This site on the DUF433 domain-containing protein from Archaea presents a binder with both signs of charge and with nonpolar surface. Acidic side chains project from helices, arginines extend from loops, and tryptophan, tyrosine and isoleucine lie among them. An antibody Fv has to cover the nonpolar groups while leaving the polar ones suitably paired. All structures and binding effects described here are computed predictions, and none has been measured.

Target sequence: MVLLPGYKWLEVVPGRRGGRPTVKGTRITVDDILEALANGWSVEEVADNYRIPIEAVYEALRYALETLRKVEVVAVESTS

Starting Fv: VH: DVQLQESGPGLVKPSQSLSLTCSVTGYSVTSDHLLNWIRQFPGNKLEWMGYINSNGKPNYNPSLKNRVSITRDTSKNQFFLKLNSVTAEDTARYYCTRPAKDFDYWGQGTLVTVSA VL: DIVMTQSQKFMSTSVGDRVSITCKASQNDVSVLAWYQQKPGQSPKLLIYSASNRATGVPDRFTGSGSGTDFTLTINNMKSEDLADYFCQQQKGLRMTFGAGTKLELK

Predicted complex (target, then binder):
């Protein structure tokens, strides 16, 4: 188990969920949290239903934001 | 204190619709909590039927093949289950529930029998 | 959907025993795993969440363990009030499924 620097509630455990970040002590990935929010759950509903701290939900959002900022989007223009 | 209580007809004829009410006290149905319907068959098997969230958006168990509808009435602080085209296999005790981080609220459940 | 299998429908036990109830998921993609206790005439009660965390008011003789597809609820020093049905429950994405339950009985 390894805590991610700058995150109190996220960790990476080799072999857990394919090595994706999870909320500490759970199998709930950042992806799971994003999916719930995208389907209209509030932060409070995520915390209650997945039984995790609200702070972990915000950390998942920050992790996703920092990851997104590192992604280069290359526009592909077609002459077809 | 938070309480959930189910009500509705105890007997429904096959091919008709089952309609149940969950009356909520101690918090608003518009609060940021999921509200679920779960049923328990004879023989004790449990089946999640679906939820409605704080914005009124439902999500349903696909195994119910679009027979289920979950709605709410915020003025009465209630939410509802409708199950269409029932058969004897829908005979069960129906519960409304609300999760919390380290605790669940469950109603007492109401028995619905589907019989000719 | 993920099927949760509780292979033992009934388990005979005695007061003071260590009892282990098992639950197996059909897929290794479970996000949330909970255990519920149901005594006769009562609604199910949350016992364990996130595989190993005790819910409010649950005695520490109840422990949950396991990962991947294999999960166990253990009762150390079994007491007569622990005679009940026990269900595992999983959540993946926005949907839930339950095991068929294990009934704990006295010998």
């Amino acid at each position: 188990m390894v805590l991610l620097p700058g995150y109190k509630w996220l960790e990476v455990v080799p072999g857990r969920r394919g090595g994706r970040p999870t909320v500490k002590g759970t199998r709930i990935t950042v992806d799971d949290i994003l999916e719930a929010l995208a389907n209209g759950w509030s932060v409070e509903e995520v915390a209650d239903n997945y039984r995790i701290p609200i702070e972990a939900v915000y950390e998942a959002l920050r992790y996703a934001l920092e990851t997104l900022r590192k992604v280069e989007v290359v526009a592909v223009e077609s002459t077809s | 204190d938070v309480q959930l209580q189910e009500s509705g007809p105890g007997l429904v004829k096959p091919s008709q619709s089952l309609s149940l009410t969950c009356s909520v006290t101690g918090y608003s149905v518009t609060s940021d909590h999921l509200l679920n319907w779960i049923r328990q068959f004879p023989g004790n098997k449990l089946e999640w039927m679906g939820y409605i969230n704080s914005n009124g958006k439902p999500n349903y168990n696909p195994s119910l093949k679009n027979r289920v509808s979950i709605t709410r009435d915020t003025s009465k602080n209630q939410f509802f289950l409708k199950l269409n085209s029932v058969t004897a296999e829908d005979t069960a005790r129906y519960y409304c529930t609300r999760p919390a981080k380290d605790f669940d609220y469950w109603g007492q459940g109401t028995l619905v029998t589907v019989s000719a | 959907d993920i099927v949760m299998t509780q292979s033992q429908k009934f388990m005979s036990t005695s007061v003071g025993d260590r009892v282990s109830i098992t639950c197996k998921a059909s897929q290794n993609d479970v996000s949330v795993l909970a255990w519920y206790q149901q005594k006769p005439g009562q609604s199910p009660k949350l016992l364990i969440y996130s595989a190993s965390n005790r819910a409010t008011g649950v005695p520490d003789r109840f422990t949950g363990s396991g990962s991947g597809t294999d999960f166990t609820l253990t009762i150390n020093n079994m007491k007569s009030e622990d005679l009940a049905d026990y269900f595992c429950q999983q959540q993946k994405g926005l949907r839930m499924t339950f095991g068929a339950g294990t009934k704990l009985e006295l010998k």

Residues are numbered sequentially along each chain, rather than by an antibody convention. Each mutant is compared with the baseline, the best design up to that point.

Light-chain Gln91Glu leaves predicted affinity about the same. Both side chains hydrogen-bond to target Asn49 from CDR-L3, suggesting that an amide or a carboxylate can serve that partner. Light-chain Val32 loses contact with target Ile28, and the starting design remains the baseline.

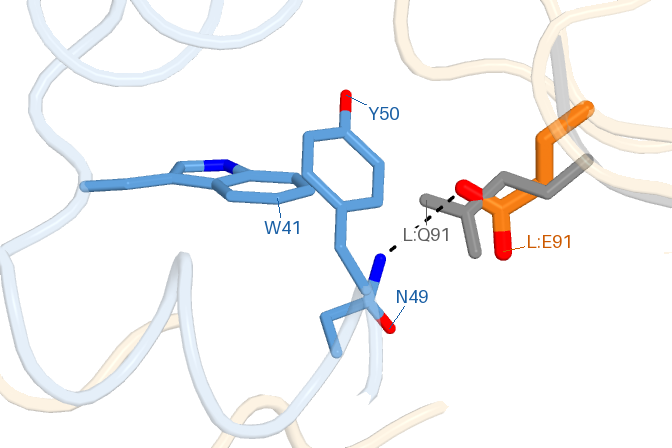
Light-chain Gln91Glu, with the old side chain in gray, the new one in orange, and target Trp41, Asn49 and Tyr50 in blue. Throughout, dashed lines are the polar contacts of just the one model drawn; the discussion ignores those that don't recur across predictions.

Heavy-chain Asp32Lys + Lys57Val is a comparable predicted binder and is not kept. In CDR-H1, lysine removes a negative charge near target Glu44 and Glu45, but only rests against Glu44 and gives up the contact with Ser42. In CDR-H2, valine loses the hydrogen bond to the target Asn39 backbone. The effects may be small or may cancel.

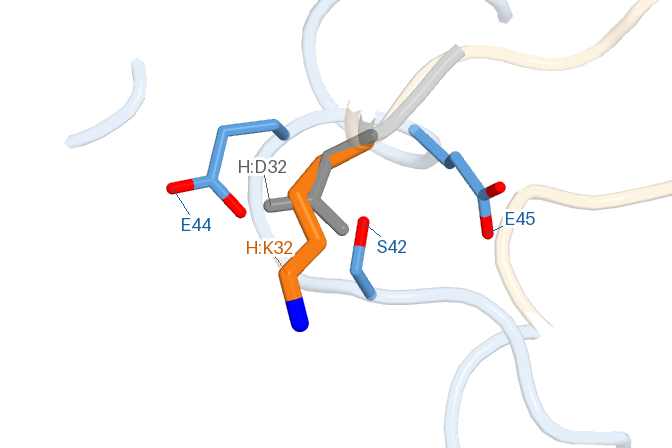
Heavy-chain Asp32Lys beside target Ser42, Glu44 and Glu45.

With heavy-chain Leu34Tyr + light-chain Gln91Ser, predicted affinity is lower. The CDR-H1 leucine lies against target Trp41, Glu45 and Asn49, whereas the larger tyrosine meets Glu45 and Asp48. Serine gives up the bond to target Asn49 and only grazes Tyr50, while heavy-chain Asp32 loses its Ser42 and Glu44 contacts. Either mutation could be responsible, and both are discarded.

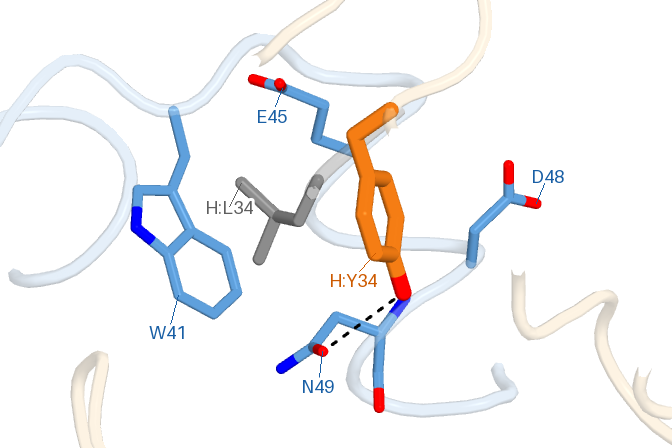
Heavy-chain Leu34Tyr with target Trp41, Glu45, Asp48 and Asn49.

Heavy-chain Asn55Leu + Lys101Leu makes little difference to predicted binding and is set aside. Position 55 in CDR-H2 only brushes target Gly40 in either form. In CDR-H3, leucine retains the lysine's contacts with target Arg51 and Ile52, though not its backbone hydrogen bond to Arg51. The lysine's charge therefore appears dispensable.

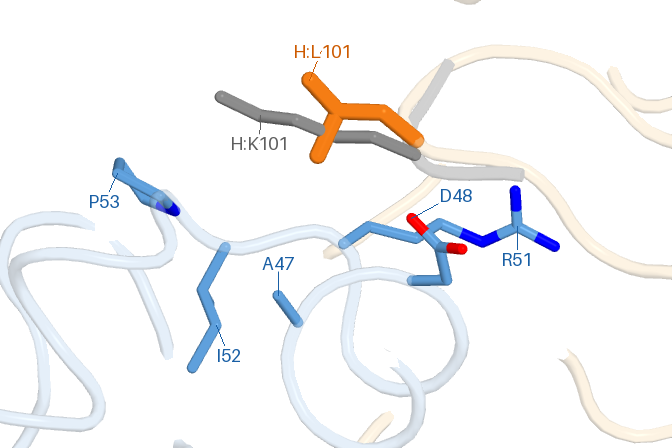
Heavy-chain Lys101Leu among target Ala47, Asp48, Arg51, Ile52 and Pro53.

Light-chain Ser31Thr is a better predicted binder and becomes the baseline. The CDR-L1 serine hydrogen-bonds to target Arg17 and Asp32. Threonine keeps only the Asp32 bond but also nestles against target Ile28, Asp32 and Tyr50. Its extra methyl group plausibly covers nonpolar surface while the hydroxyl still serves the acid. Heavy-chain Asp32 loses its packing against target Ser42.

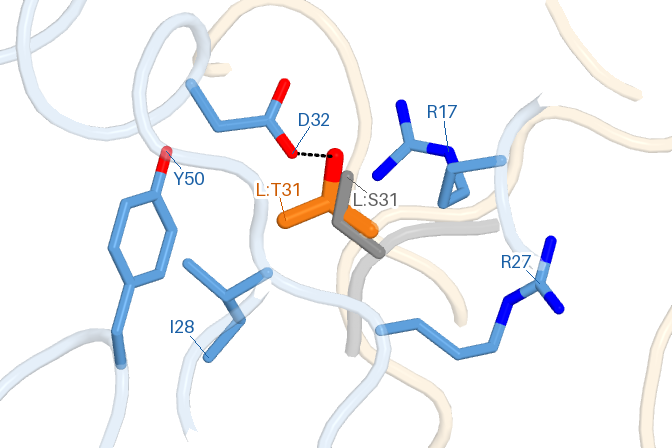
Light-chain Ser31Thr with target Arg17, Arg27, Ile28, Asp32 and Tyr50.

For light-chain Leu94Ala, predicted affinity is far lower, and the baseline stands. The CDR-L3 leucine spans target Ala36, Asn39 and Trp41, but alanine scarcely reaches Trp41 and Asn49. The Fv repositions, with heavy-chain His33 and Leu34 settling against target Asp48 and heavy-chain Asp32 leaving Ser42 and Glu44. The leucine's nonpolar bulk seems to anchor the original orientation.

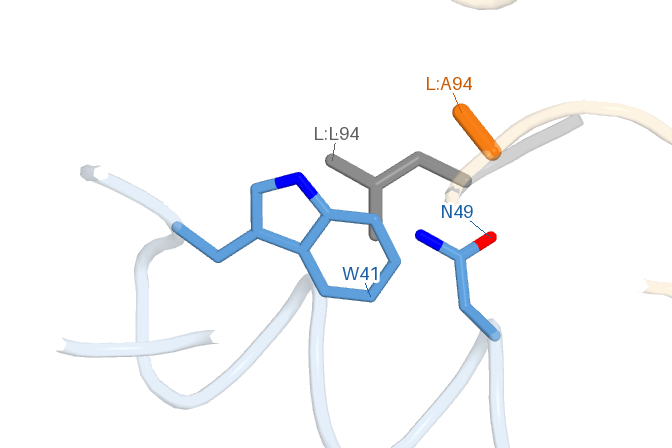
Light-chain Leu94Ala near target Trp41 and Asn49, with the old binder overlaid on the new pose.

Light-chain Tyr49Leu is a much poorer predicted binder and is dropped. This framework position touches target Arg51 before and after, so the type of contact may matter: an aromatic ring can offer arginine a cation–π interaction, which leucine cannot. The baseline's salt bridge between light-chain Lys92 and target Asp32 also disappears.

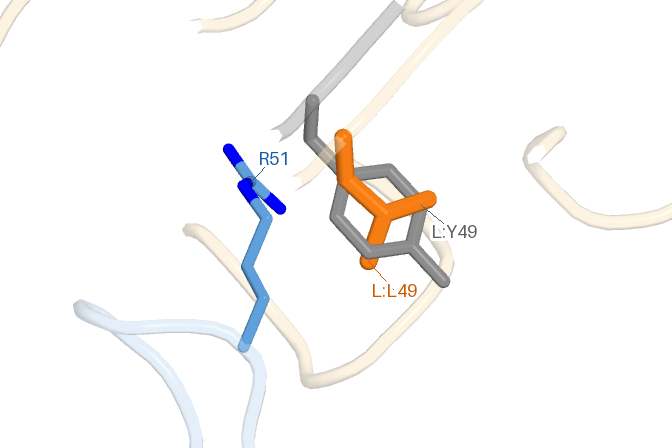
Light-chain Tyr49Leu beside target Arg51.

Heavy-chain Leu34Met + Asn53Leu gives far lower predicted affinity, and neither mutation is kept. Methionine leaves target Trp41 and Asn49 to lie against Glu45 and Asp48, with backbone bonds to Glu44 and Asp48. In CDR-H2, leucine loses the asparagine's bond to the target Gly40 backbone and sits against Glu44 and Glu45, an unpromising setting for a hydrocarbon. The whole Fv docks differently, and the two contributions cannot be separated.

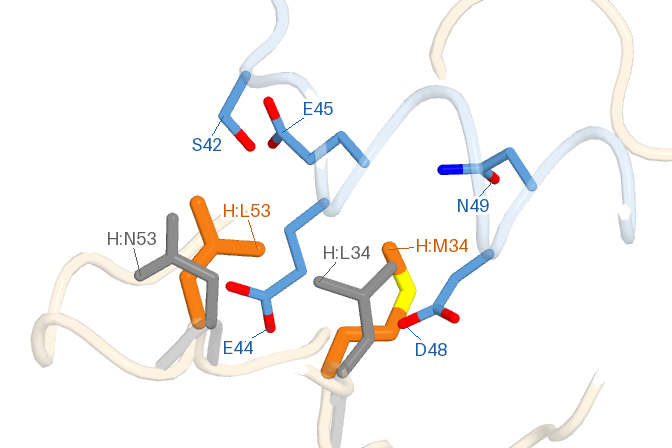
Heavy-chain Leu34Met + Asn53Leu with target Ser42, Glu44, Glu45, Asp48 and Asn49, the old binder overlaid on the new pose.

Light-chain Asp29Glu is a poorer predicted binder and is not retained. Both acids form salt bridges from CDR-L1 to target Arg17 and Arg20, but the glutamate mutant lacks the backbone hydrogen bond to Arg17. The bridge from light-chain Lys92 to target Asp32 is lost too. The extra methylene probably disturbs the local fit despite preserving the charge.

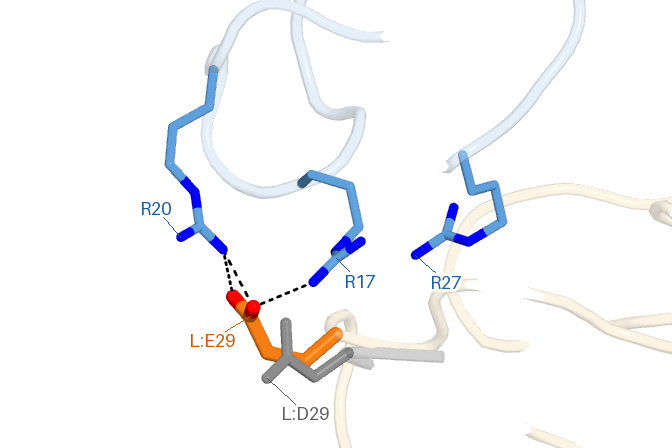
Light-chain Asp29Glu with target Arg17, Arg20 and Arg27.

After heavy-chain Asp32Gly, predicted affinity is essentially unchanged, as is the baseline. Glycine removes the like charge near target Glu44 and Glu45, along with a hydrogen bond to Ser42 and most contact with Glu44. Heavy-chain Lys101 also comes away from target Arg51 and Ile52. Relief of repulsion may offset these losses.

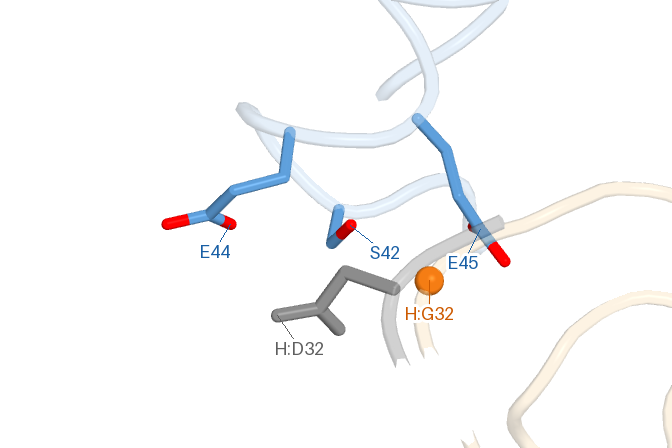
Heavy-chain Asp32Gly beside target Ser42, Glu44 and Glu45.

Heavy-chain Ala100Ser is an equivalent predicted binder and is not carried forward. This CDR-H3 residue hydrogen-bonds to target Arg51 through its backbone in both designs. The added hydroxyl finds no new partner on the target, consistent with the neutral result.

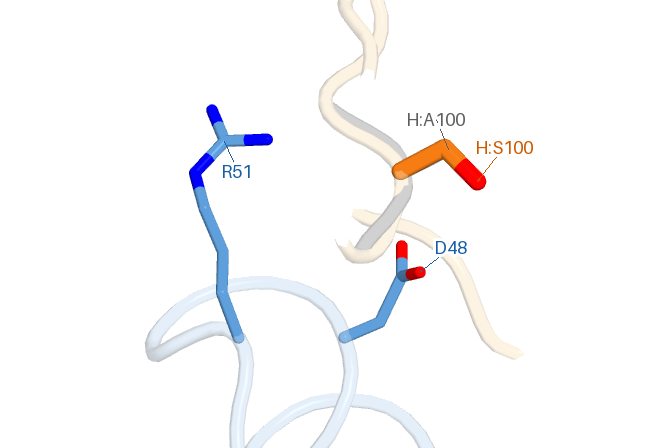
Heavy-chain Ala100Ser near target Asp48 and Arg51.

With heavy-chain Phe103Asn + light-chain Val32Thr, predicted affinity is higher, and both mutations enter the baseline. Asparagine preserves the CDR-H3 backbone bond to target Arg51. In CDR-L1, threonine has nearly the shape of valine and keeps its contacts with target Ile28 and Tyr50. Light-chain Gln91 newly leans against Tyr50, hinting at a closer fit, but the contacts do not clearly explain the gain or assign it to either mutation.

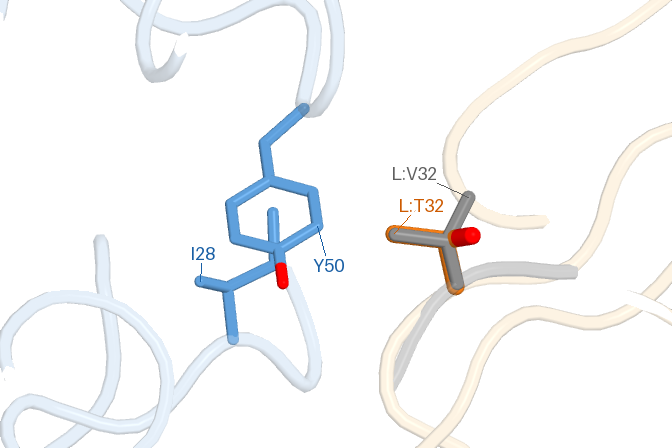
Light-chain Val32Thr with target Ile28 and Tyr50.

Light-chain Gly93Asn is a far poorer predicted binder and is discarded. The CDR-L3 glycine makes only glancing contact with target Glu35, and asparagine only skims Trp41 and Asn49. Yet the Fv moves, bringing heavy-chain Leu34 onto target Asp48 and pulling heavy-chain Asp32 off Ser42 and Glu44. The loop may need glycine's small size or backbone flexibility beside light-chain Leu94.

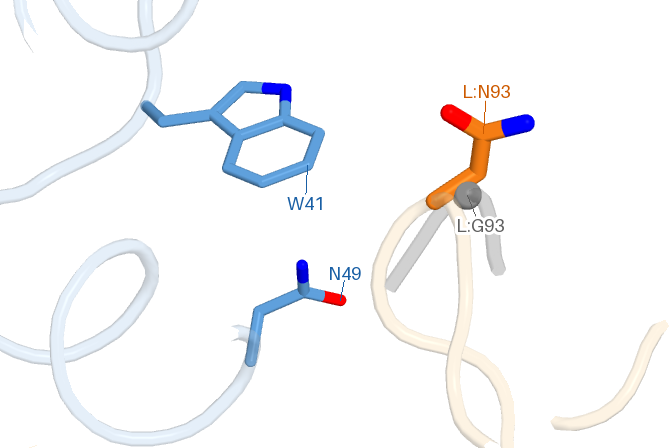
Light-chain Gly93Asn near target Trp41 and Asn49, with the old binder overlaid on the new pose.

For light-chain Tyr49Met, predicted affinity is lower, so tyrosine stays. Methionine still lies against target Arg51, but that arginine loses its salt bridge to heavy-chain Asp104 and its packing with heavy-chain Lys101. Light-chain Gln91 also stops packing against target Tyr50. Together with the leucine mutant, this suggests that nonpolar contact alone cannot replace the phenolic ring.

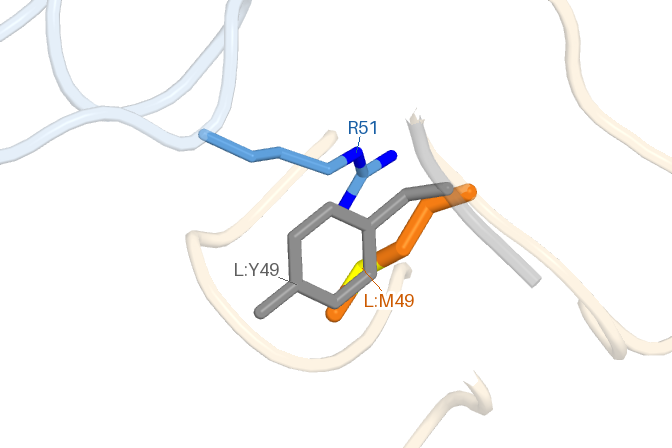
Light-chain Tyr49Met beside target Arg51.

Heavy-chain Tyr51Ser is a poorer predicted binder and leaves the baseline in place. The CDR-H2 tyrosine both contacts and hydrogen-bonds to target Trp41, whereas serine makes no lasting target contact. A hydroxyl is apparently insufficient without the ring's reach and surface. Heavy-chain Asp32 also loses its bond to target Ser42, and heavy-chain Lys101 its packing against Arg51.

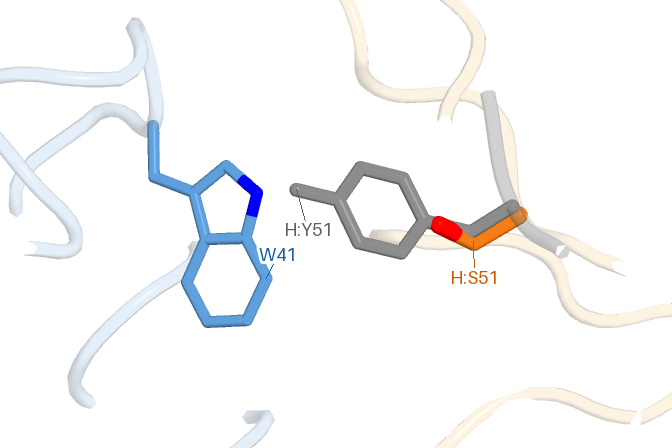
Heavy-chain Tyr51Ser beside target Trp41.

The best design overall carries heavy-chain Phe103Asn + light-chain Ser31Thr + light-chain Val32Thr. It is a far better predicted binder than the starting Fv, and its modelled interface has moderate confidence.

Final Fv: VH: DVQLQESGPGLVKPSQSLSLTCSVTGYSVTSDHLLNWIRQFPGNKLEWMGYINSNGKPNYNPSLKNRVSITRDTSKNQFFLKLNSVTAEDTARYYCTRPAKDNDYWGQGTLVTVSA VL: DIVMTQSQKFMSTSVGDRVSITCKASQNDVTTLAWYQQKPGQSPKLLIYSASNRATGVPDRFTGSGSGTDFTLTINNMKSEDLADYFCQQQKGLRMTFGAGTKLELK

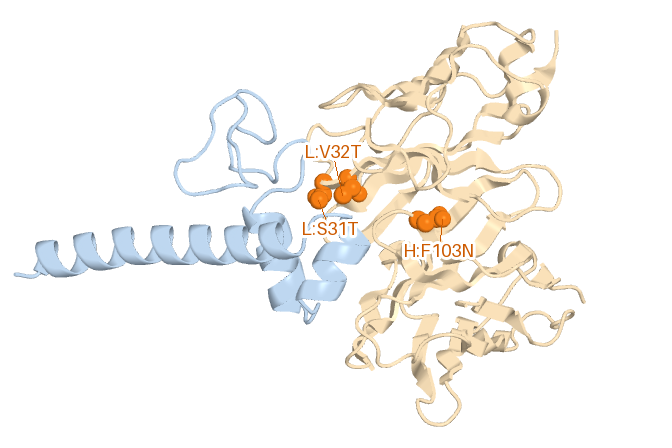
The final complex, with the target in pale blue, the binder in pale orange and side chains that differ from the start as orange spheres.

The predictions favor substantial side chains around target Trp41, namely leucine at light-chain 94 and tyrosine at heavy-chain 51, with glycine retained at light-chain 93. At target Arg51 they favor tyrosine at light-chain 49, alongside CDR-H3 backbone bonds and the untested salt bridge from heavy-chain Asp104. Target Ile28, Asp32 and Tyr50 suit the methyl and hydroxyl of light-chain Thr31, and target Arg17 and Arg20 suit a short acid at light-chain 29. Heavy-chain Asn103 and light-chain Thr32 are supported only as a pair.

Heavy-chain Leu34 and Asn53 and a hydrogen-bonding residue at light-chain 91 are reasonable to keep, although the evidence against replacing them comes from double mutants. Heavy-chain positions 32 and 100 appear tolerant, as do 55, 57 and 101 in the combinations tried. The predictions argue against shrinking the side chains that cover target Trp41, enlarging light-chain Gly93, lengthening light-chain Asp29, or exchanging the ring beside target Arg51 for an aliphatic chain.